# Nanobody substitutions against a RidA family protein

A glutamate on one helix of the RidA family protein from Paraburkholderia pallida gathers a cluster of hydrogen bonds from CDR2 of the starting nanobody. Beside it, CDR1 covers a largely hydrophobic patch, and CDR3 reaches toward a strand that bears an arginine.

Target sequence: MEKQQPSKQVRQYIKRDAAQARAFSPAVITQGGRIVWLAGQTVVEDANGKSLAGDFIGQANEVFARIGKTLEQAGGTLADIVTMTVSITDARFGDQFTKVRKEIFGDNFPASALITVAGLAKPEMLVEVQAIAVVD

Starting nanobody: EVQLQASGGGLVQAGGSLRLSCAASRSFAYLWPQGWYRQAPGKQRELVASISVSGTLNYPDSVKGRFAISRDNAENTVYLQMNSLKPEDTAVYYCNTRFRANLEFWGQGTQVTVSS

Computed backbone of the complex, before any changes:
Amino acid sequence: MEKQQPSKQVRQYIKRDAAQARAFSPAVITQGGRIVWLAGQTVVEDANGKSLAGDFIGQANEVFARIGKTLEQAGGTLADIVTMTVSITDARFGDQFTKVRKEIFGDNFPASALITVAGLAKPEMLVEVQAIAVVD
Amino acid sequence: EVQLQASGGGLVQAGGSLRLSCAASRSFAYLWPQGWYRQAPGKQRELVASISVSGTLNYPDSVKGRFAISRDNAENTVYLQMNSLKPEDTAVYYCNTRFRANLEFWGQGTQVTVSS
Repeated sequence: MEKQQPSKQVRQYIKRDAAQARAFSPAVITQGGRIVWLAGQTVVEDANGKSLAGDFIGQANEVFARIGKTLEQAGGTLADIVTMTVSITDARFGDQFTKVRKEIFGDNFPASALITVAGLAKPEMLVEVQAIAVVD
Repeated sequence: EVQLQASGGGLVQAGGSLRLSCAASRSFAYLWPQGWYRQAPGKQRELVASISVSGTLNYPDSVKGRFAISRDNAENTVYLQMNSLKPEDTAVYYCNTRFRANLEFWGQGTQVTVSS
């Protein structure tokens, strides 16, 4: 297993046990790099065009897949996300979203707000993620 | 921490085929760039295949047309299909996942030996 190389860019995660349990960091400190301002994303079909209506976990995974593809065009990955605002249409999806985010990010989580909203742009949309990333 | 498990190595005759697998402890197959590298004794580690988040494939000329990287998102697994193997392909093969420019995770290597 190869040792992680030091970075010239500052990225430091301020952590708290309660926040770690919910898969977010109270703050992420960065210095240097390029700021990538991402639009909010929703995805209601999988890569094969199959509907994800009613499938919260599927929608969340595909939202992150789309964000990852966008970040690749900027030379980054999902790990470059420093903060996100997450809108869900039912508070009962909160734990499901936390599980998805923990699976994706592991131990170093973005800052976050997780908000239950009355609805999104279309009735089949269950989750929307708007993020900001910092890419070297 | 992510754990990557590479497998599928072994001894094979020249002209033969092997398929290597790299399974991740988390859902990585399509969310992160993935790569296969190899290192022969006395040589530097070199890329042999990569797949980007968008699905873009890259191969060095030494293996192009003979090796194919693929991924199975349902199994969270990345594969390296190696065809028309040559003694020069003998090496330890490693998979990796890149989270950021300066943060990569590597699997344990698997030995591939191609006899003439």

All structures and effects on binding described here are computed predictions, not laboratory measurements. Residues are numbered sequentially along each chain rather than by an antibody scheme, which makes that target glutamate Glu72. Every substitution is in the nanobody, and each mutant is compared with the baseline, the best design up to that point.

## Arg100Glu

Arg100 in CDR3 rests against target Ala79 and Arg11, bringing like charges close together. Glutamate reverses its charge.

Predicted affinity decreases sharply, and the mutant cannot be placed reliably on the target. Charge complementarity with Arg11 alone would suggest the opposite, so the arginine may provide packing that outweighs the repulsion.

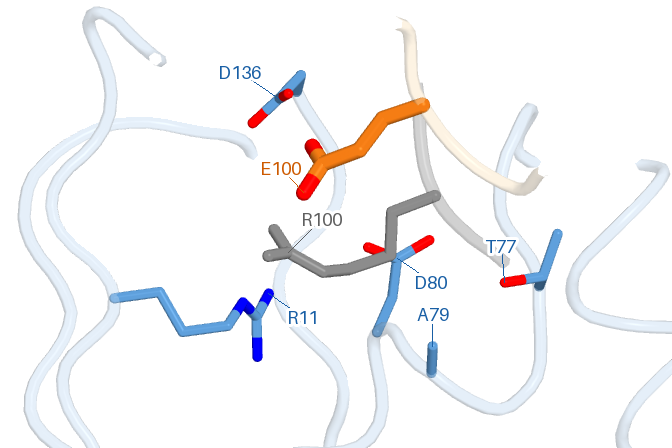
Arg100Glu overlaid on the baseline pose, with the old side chain in gray, the new one in orange, and target residues including Arg11, Ala79 and Asp80 in blue. Only one of the repeated predictions is pictured each time, with dashes for its possible hydrogen bonds; some don't hold up in repeat predictions, and the text doesn't count them.

## Pro33Gly

Pro33 in CDR1, which lies against target Thr77, becomes glycine.

The modelled interaction gets much weaker, leaving no dependable binding geometry. Glycine removes both the ring and its restraint on the backbone, which may loosen the neighbouring hydrophobic residues of CDR1.

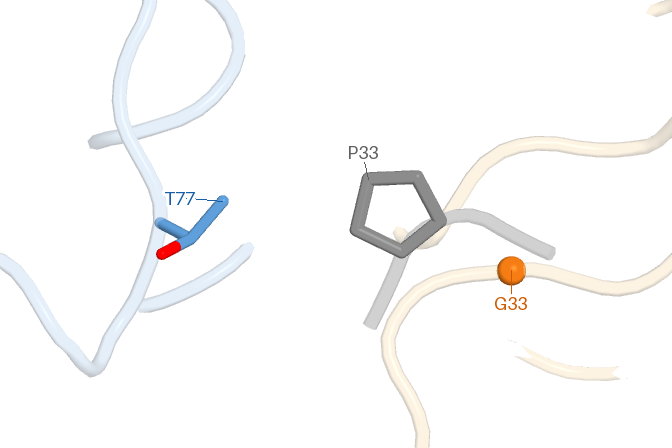
Pro33Gly beside target Thr77.

## Arg100Ile

Isoleucine puts an uncharged, branched side chain where Arg100 meets target Arg11 and Ala79.

The modelled interface deteriorates severely, and the nanobody's position becomes uncertain. Removing the positive charge does not help, perhaps because the reach of arginine goes with it.

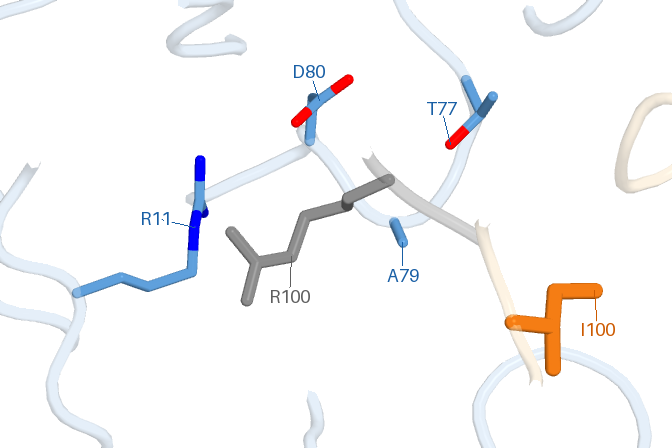
Arg100Ile overlaid on the baseline pose near target Arg11, Ala79 and Asp80.

## Val53Arg

Val53 in CDR2 sits against target Gly68 and Lys69, and its backbone hydrogen-bonds to Glu72. This mutant carries arginine instead.

A large decrease in predicted affinity follows, with no trustworthy pose to inspect. Valine probably suits the close approach that Gly68 allows, whereas arginine would bring bulk and a positive charge next to Lys69.

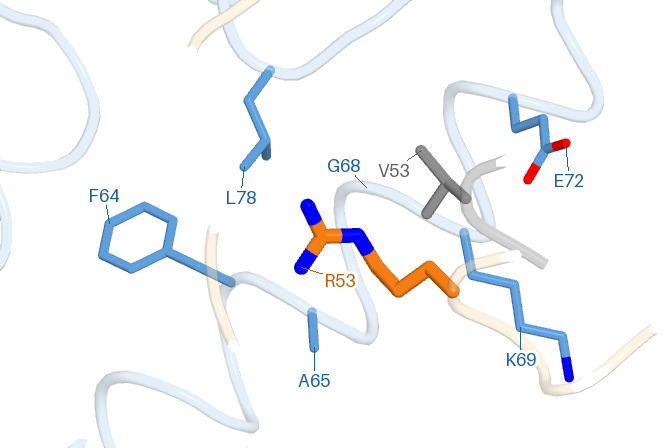
Val53Arg facing target Gly68, Lys69 and Glu72.

## Trp32Phe

Trp32 in CDR1 contacts target Thr77, Leu78, Ala79 and Ile104. Phenylalanine offers a smaller aromatic group.

Predicted affinity increases, and the mutant becomes the baseline. Phe32 touches the same residues, while nanobody Phe99 gains contact with target Ala79. Nanobody Glu1 comes against the like-charged target Asp107, and Ser27 in CDR1 loses its backbone hydrogen bond to target Glu103. The smaller ring may let the neighbouring loops settle more snugly on the patch.

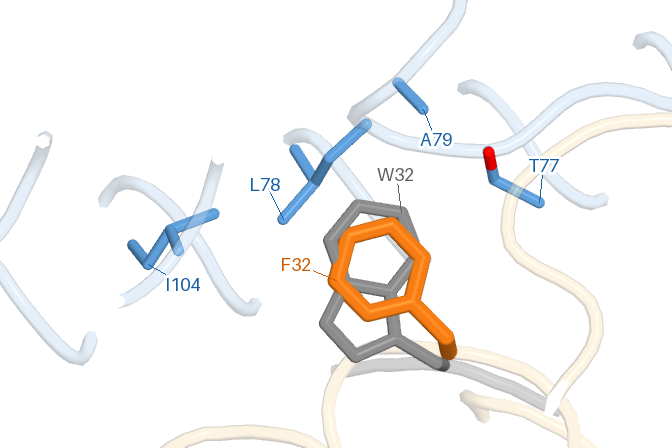
Trp32Phe among target Thr77, Leu78, Ala79 and Ile104.

## Ser54Arg

Arginine replaces Ser54 in CDR2, which hydrogen-bonds to target Glu72 through both backbone and side chain.

The modelled interaction is about as strong as before, so the baseline keeps serine. Arg54 preserves the backbone bond and lies along target Lys69, Glu72 and Gln73. This added packing may offset the lost hydroxyl bond.

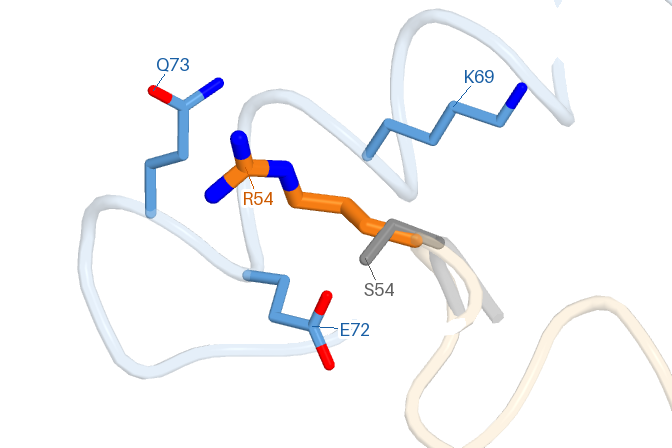
Ser54Arg alongside target Lys69, Glu72 and Gln73.

## Arg100Tyr

In the current baseline, Arg100 contacts target Asp80 as well as Arg11 and Ala79. Tyrosine introduces a large, neutral ring.

Predicted affinity decreases steeply, and no well-defined complex emerges. Size alone seems insufficient here, and a rigid ring may be unable to follow the surface as arginine does.

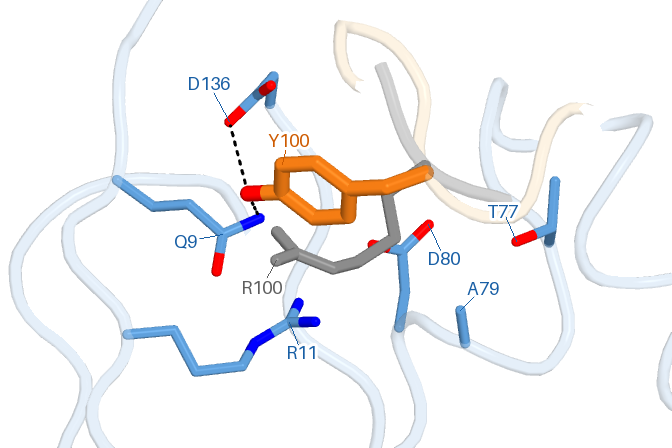
Arg100Tyr near target Arg11, Ala79 and Asp80.

## Phe28Arg

Phe28 in CDR1 leans on target Asn61, Glu103 and Ile104. The substitution exchanges its ring for a flexible chain with a charged tip.

The modelled interface improves, and Arg28 joins Phe32 in the baseline. It hydrogen-bonds to target Asn61 and contacts Val100 and Ile104, while nanobody Leu31 now reaches target Phe64. Arginine plausibly suits this mixed surface by pairing a nonpolar stem with a hydrogen-bond donor.

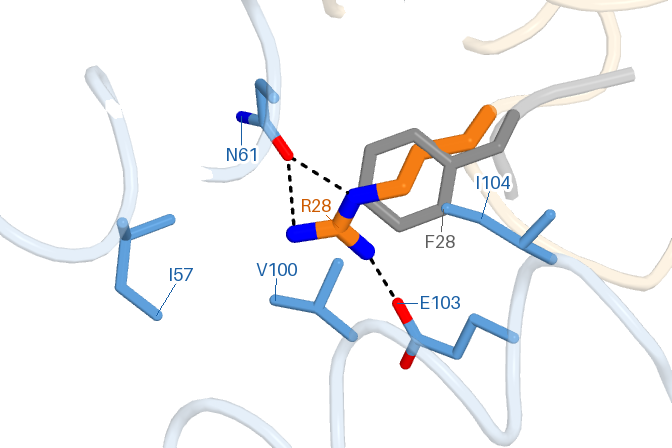
Phe28Arg with target Asn61, Val100, Glu103 and Ile104.

## Arg28Asn

Arg28, bonded to target Asn61 and resting on Val100 and Ile104, is shortened to asparagine.

The modelled interaction gets weaker. Asn28 touches target Glu103 and Ile104 but loses Asn61 and Val100, suggesting that polarity is not enough without length.

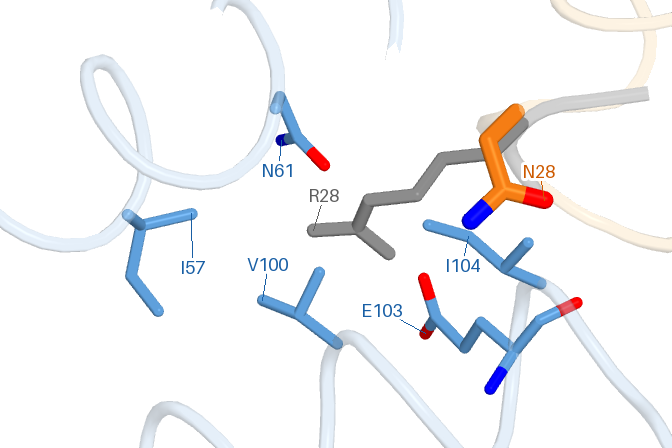
Arg28Asn near target Asn61, Val100, Glu103 and Ile104.

## Glu104Gln

Nanobody Glu104 in CDR3 has no persistent contact with the target. Glutamine neutralizes it while keeping its shape.

Predicted affinity is essentially unchanged, and the substitution is not carried forward. Gln104 also finds no lasting partner, so this charge appears to matter little.

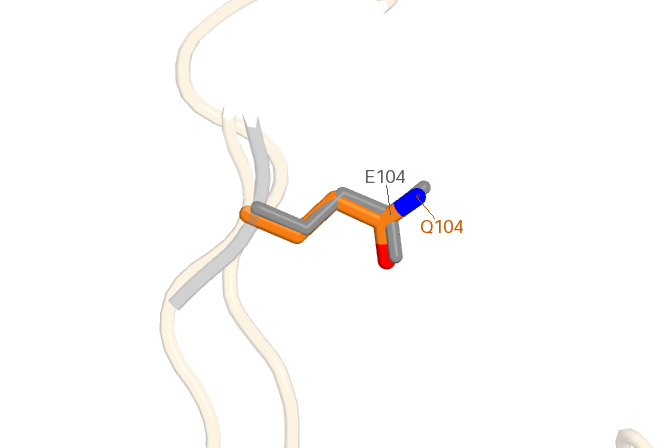
Glu104Gln, with no target residue near enough to show.

## Leu31Met

Leu31 in CDR1 nestles among target Phe64, Ala65, Leu78 and Ile104. Methionine is similarly nonpolar but unbranched.

The modelled interface is comparable, and leucine stays. Met31 trades target Ala65 for Asn61 and keeps the other contacts, so the patch seems to accept either hydrophobic shape.

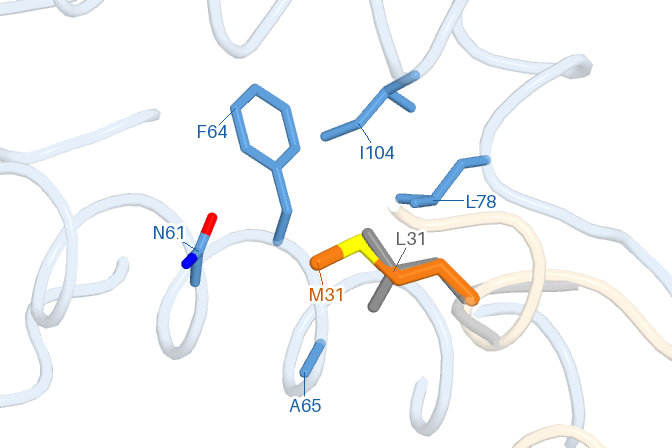
Leu31Met among target Asn61, Phe64, Ala65, Leu78 and Ile104.

## Arg100Glu on the Phe28Arg/Trp32Phe baseline

Glutamate again replaces Arg100, which here lies against target Arg11, Ala79 and Asp80.

Predicted affinity decreases, although this time the complex can be interpreted. Glu100 forms a salt bridge with target Arg11 but sits near the negative Asp80. The arginine's packing is gone, and nanobody Phe32 loses contact with target Ala79. These costs apparently exceed the value of the salt bridge.

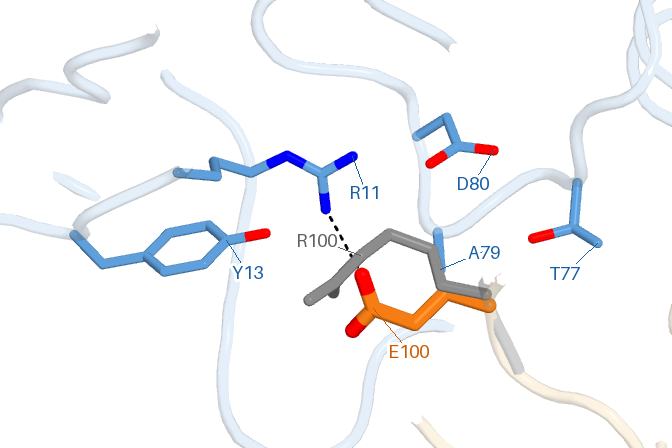
Arg100Glu with target Arg11, Tyr13, Ala79 and Asp80.

## Ser52Ala

Ser52 in CDR2 hydrogen-bonds to target Glu72 through a hydroxyl that alanine lacks.

The modelled interaction holds roughly steady, and the baseline is retained. Ala52 only grazes Glu72, so the bond seems dispensable, perhaps because nanobody Val53 and Ser54 still engage the carboxylate.

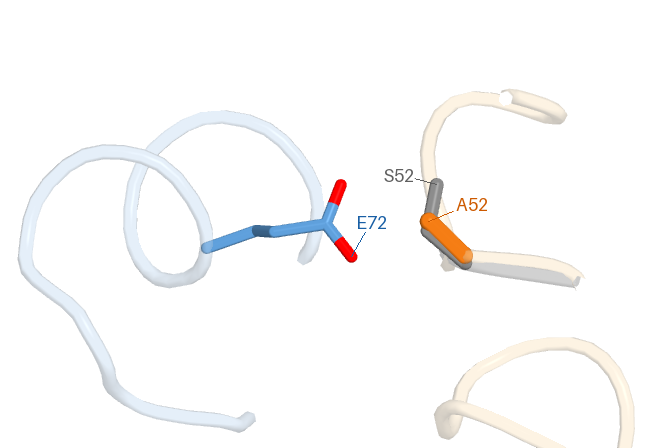
Ser52Ala next to target Glu72.

## Arg28Leu

Leucine places a purely nonpolar side chain where Arg28 spans target Asn61, Val100 and Ile104.

The modelled interface deteriorates. Leu28 makes no consistent target contact, nanobody Arg26 loses its hydrogen bond to the backbone of target Glu103, and nanobody Leu31 parts from target Phe64. Arg28 may therefore help to position the surrounding loop.

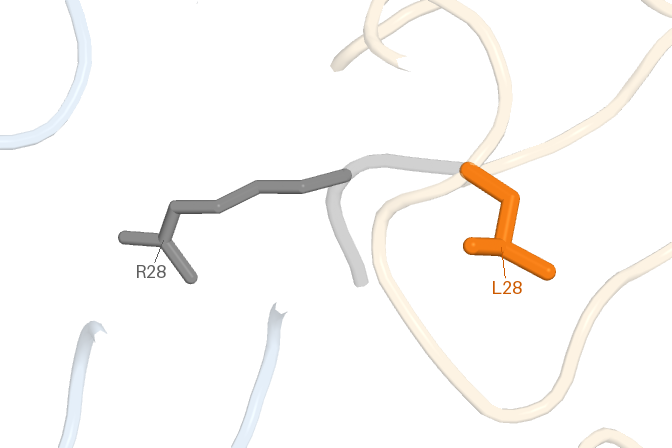
Arg28Leu with the baseline nanobody overlaid on the mutant pose and no target residue in drawing range.

## Thr56Ser

Thr56 in CDR2 does not stably touch the target, and serine removes its methyl group.

There is no appreciable change in predicted affinity, and threonine is kept. Ser56 is likewise unengaged, consistent with a position outside the interface.

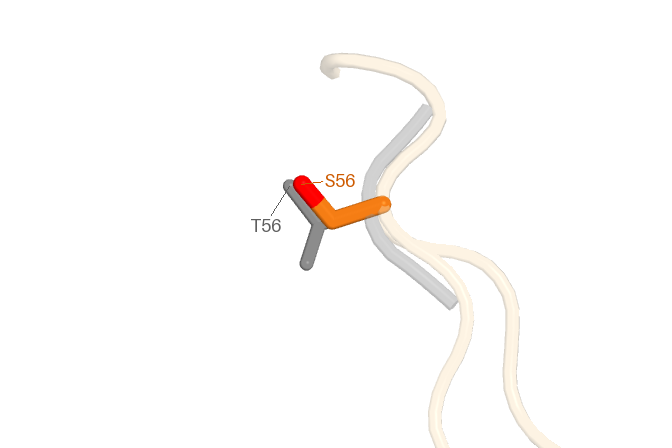
Thr56Ser, with no target residue close enough to appear.

## Ser27Tyr

Ser27 in CDR1, whose side chain hydrogen-bonds to target Glu103, is enlarged to tyrosine.

The modelled interface fares about the same, so serine remains. Tyr27 gives up that bond and rests on target Gly106. Nanobody Arg28 gains a backbone-to-backbone bond with target Glu103 but leaves Val100 and Ile104, while nanobody Arg26 loses its bond to the Glu103 backbone. The gains and losses appear to cancel.

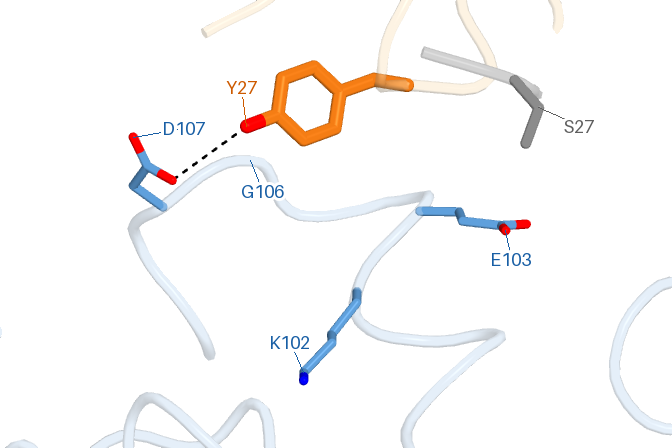
Ser27Tyr near target Glu103, Gly106 and Asp107, with the baseline nanobody overlaid on the mutant pose.

## Arg100Leu

Leucine is substituted for Arg100 at its contact with target Arg11, Ala79 and Asp80.

The result is a weaker modelled interaction. Leu100 still touches Ala79 and Asp80 but no longer reaches Arg11. In CDR1, Arg26 and Ser27 lose hydrogen bonds to target Glu103, while Arg28 gains a backbone bond to it and loses target Val100. As with the other replacements here, the missing feature may be a long, flexible chain that carries positive charge near Asp80.

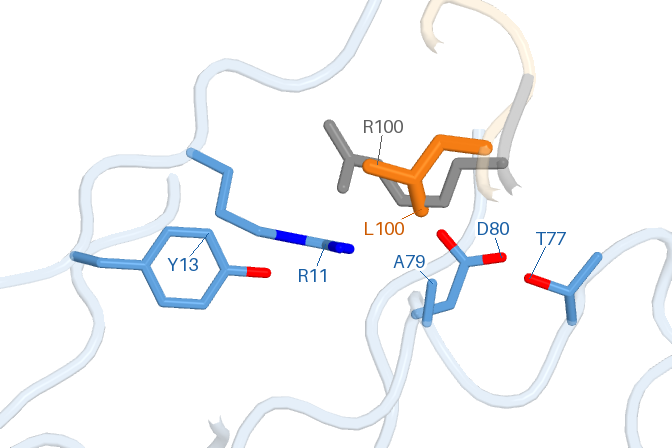
Arg100Leu beside target Arg11, Ala79 and Asp80.

## Arg28Val

Short, branched valine replaces Arg28, the partner of target Asn61, Val100 and Ile104.

Predicted affinity decreases. Val28 merely brushes target Glu103, and nanobody Leu31 loses target Phe64, although nanobody Arg26 gains a hydrogen bond to the backbone of target Ile104. Like asparagine and leucine, valine probably lacks the reach to bridge Asn61 and the nonpolar surface nearby.

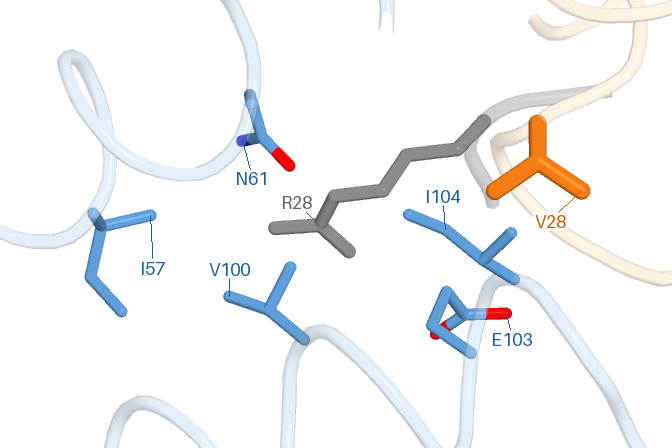
Arg28Val near target Asn61, Val100, Glu103 and Ile104.

## Phe28Arg/Trp32Phe and the preferences of the site

The best design is Phe28Arg/Trp32Phe. Its predicted affinity is far higher than that of the starting nanobody, and its interface is modelled with confidence.

Final nanobody: EVQLQASGGGLVQAGGSLRLSCAASRSRAYLFPQGWYRQAPGKQRELVASISVSGTLNYPDSVKGRFAISRDNAENTVYLQMNSLKPEDTAVYYCNTRFRANLEFWGQGTQVTVSS

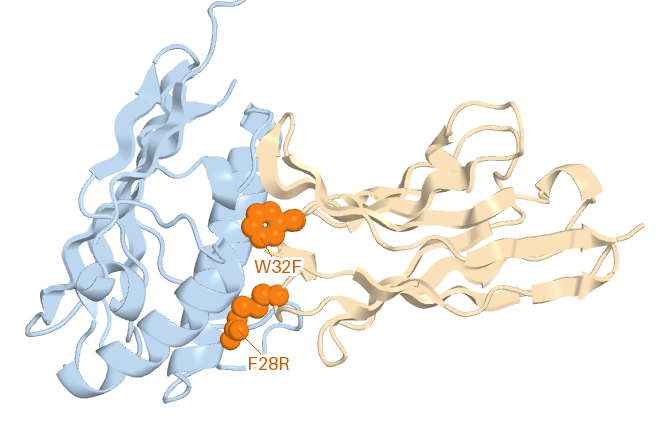
The final complex, with the target in pale blue, the nanobody in pale orange, and the side chains introduced by Phe28Arg/Trp32Phe as orange spheres.

The predictions favor a binder that covers the patch formed by target Phe64, Ala65, Leu78, Ala79 and Ile104 with moderately sized hydrophobic side chains. In CDR1, this means leucine or methionine at position 31 and phenylalanine over tryptophan at 32, followed by proline rather than glycine at 33. At position 28 they favor arginine, which reaches target Asn61, over phenylalanine and the shorter side chains tried.

In CDR2, the favored arrangement keeps compact Val53 against the target helix and backbone hydrogen bonds directed at target Glu72. The hydroxyl of either Ser52 or Ser54 can be lost individually with little predicted effect. Nanobody positions 27, 56 and 104 also tolerate the substitutions tested.

In CDR3, Phe99 bonds through its backbone to target Thr77 and contacts Ala79 and Phe105, and arginine is preferred at position 100 despite the nearby target Arg11. The predictions argue most strongly against replacing this arginine with an acidic, aliphatic or aromatic residue, putting glycine at 33, or introducing a long, positive side chain at 53.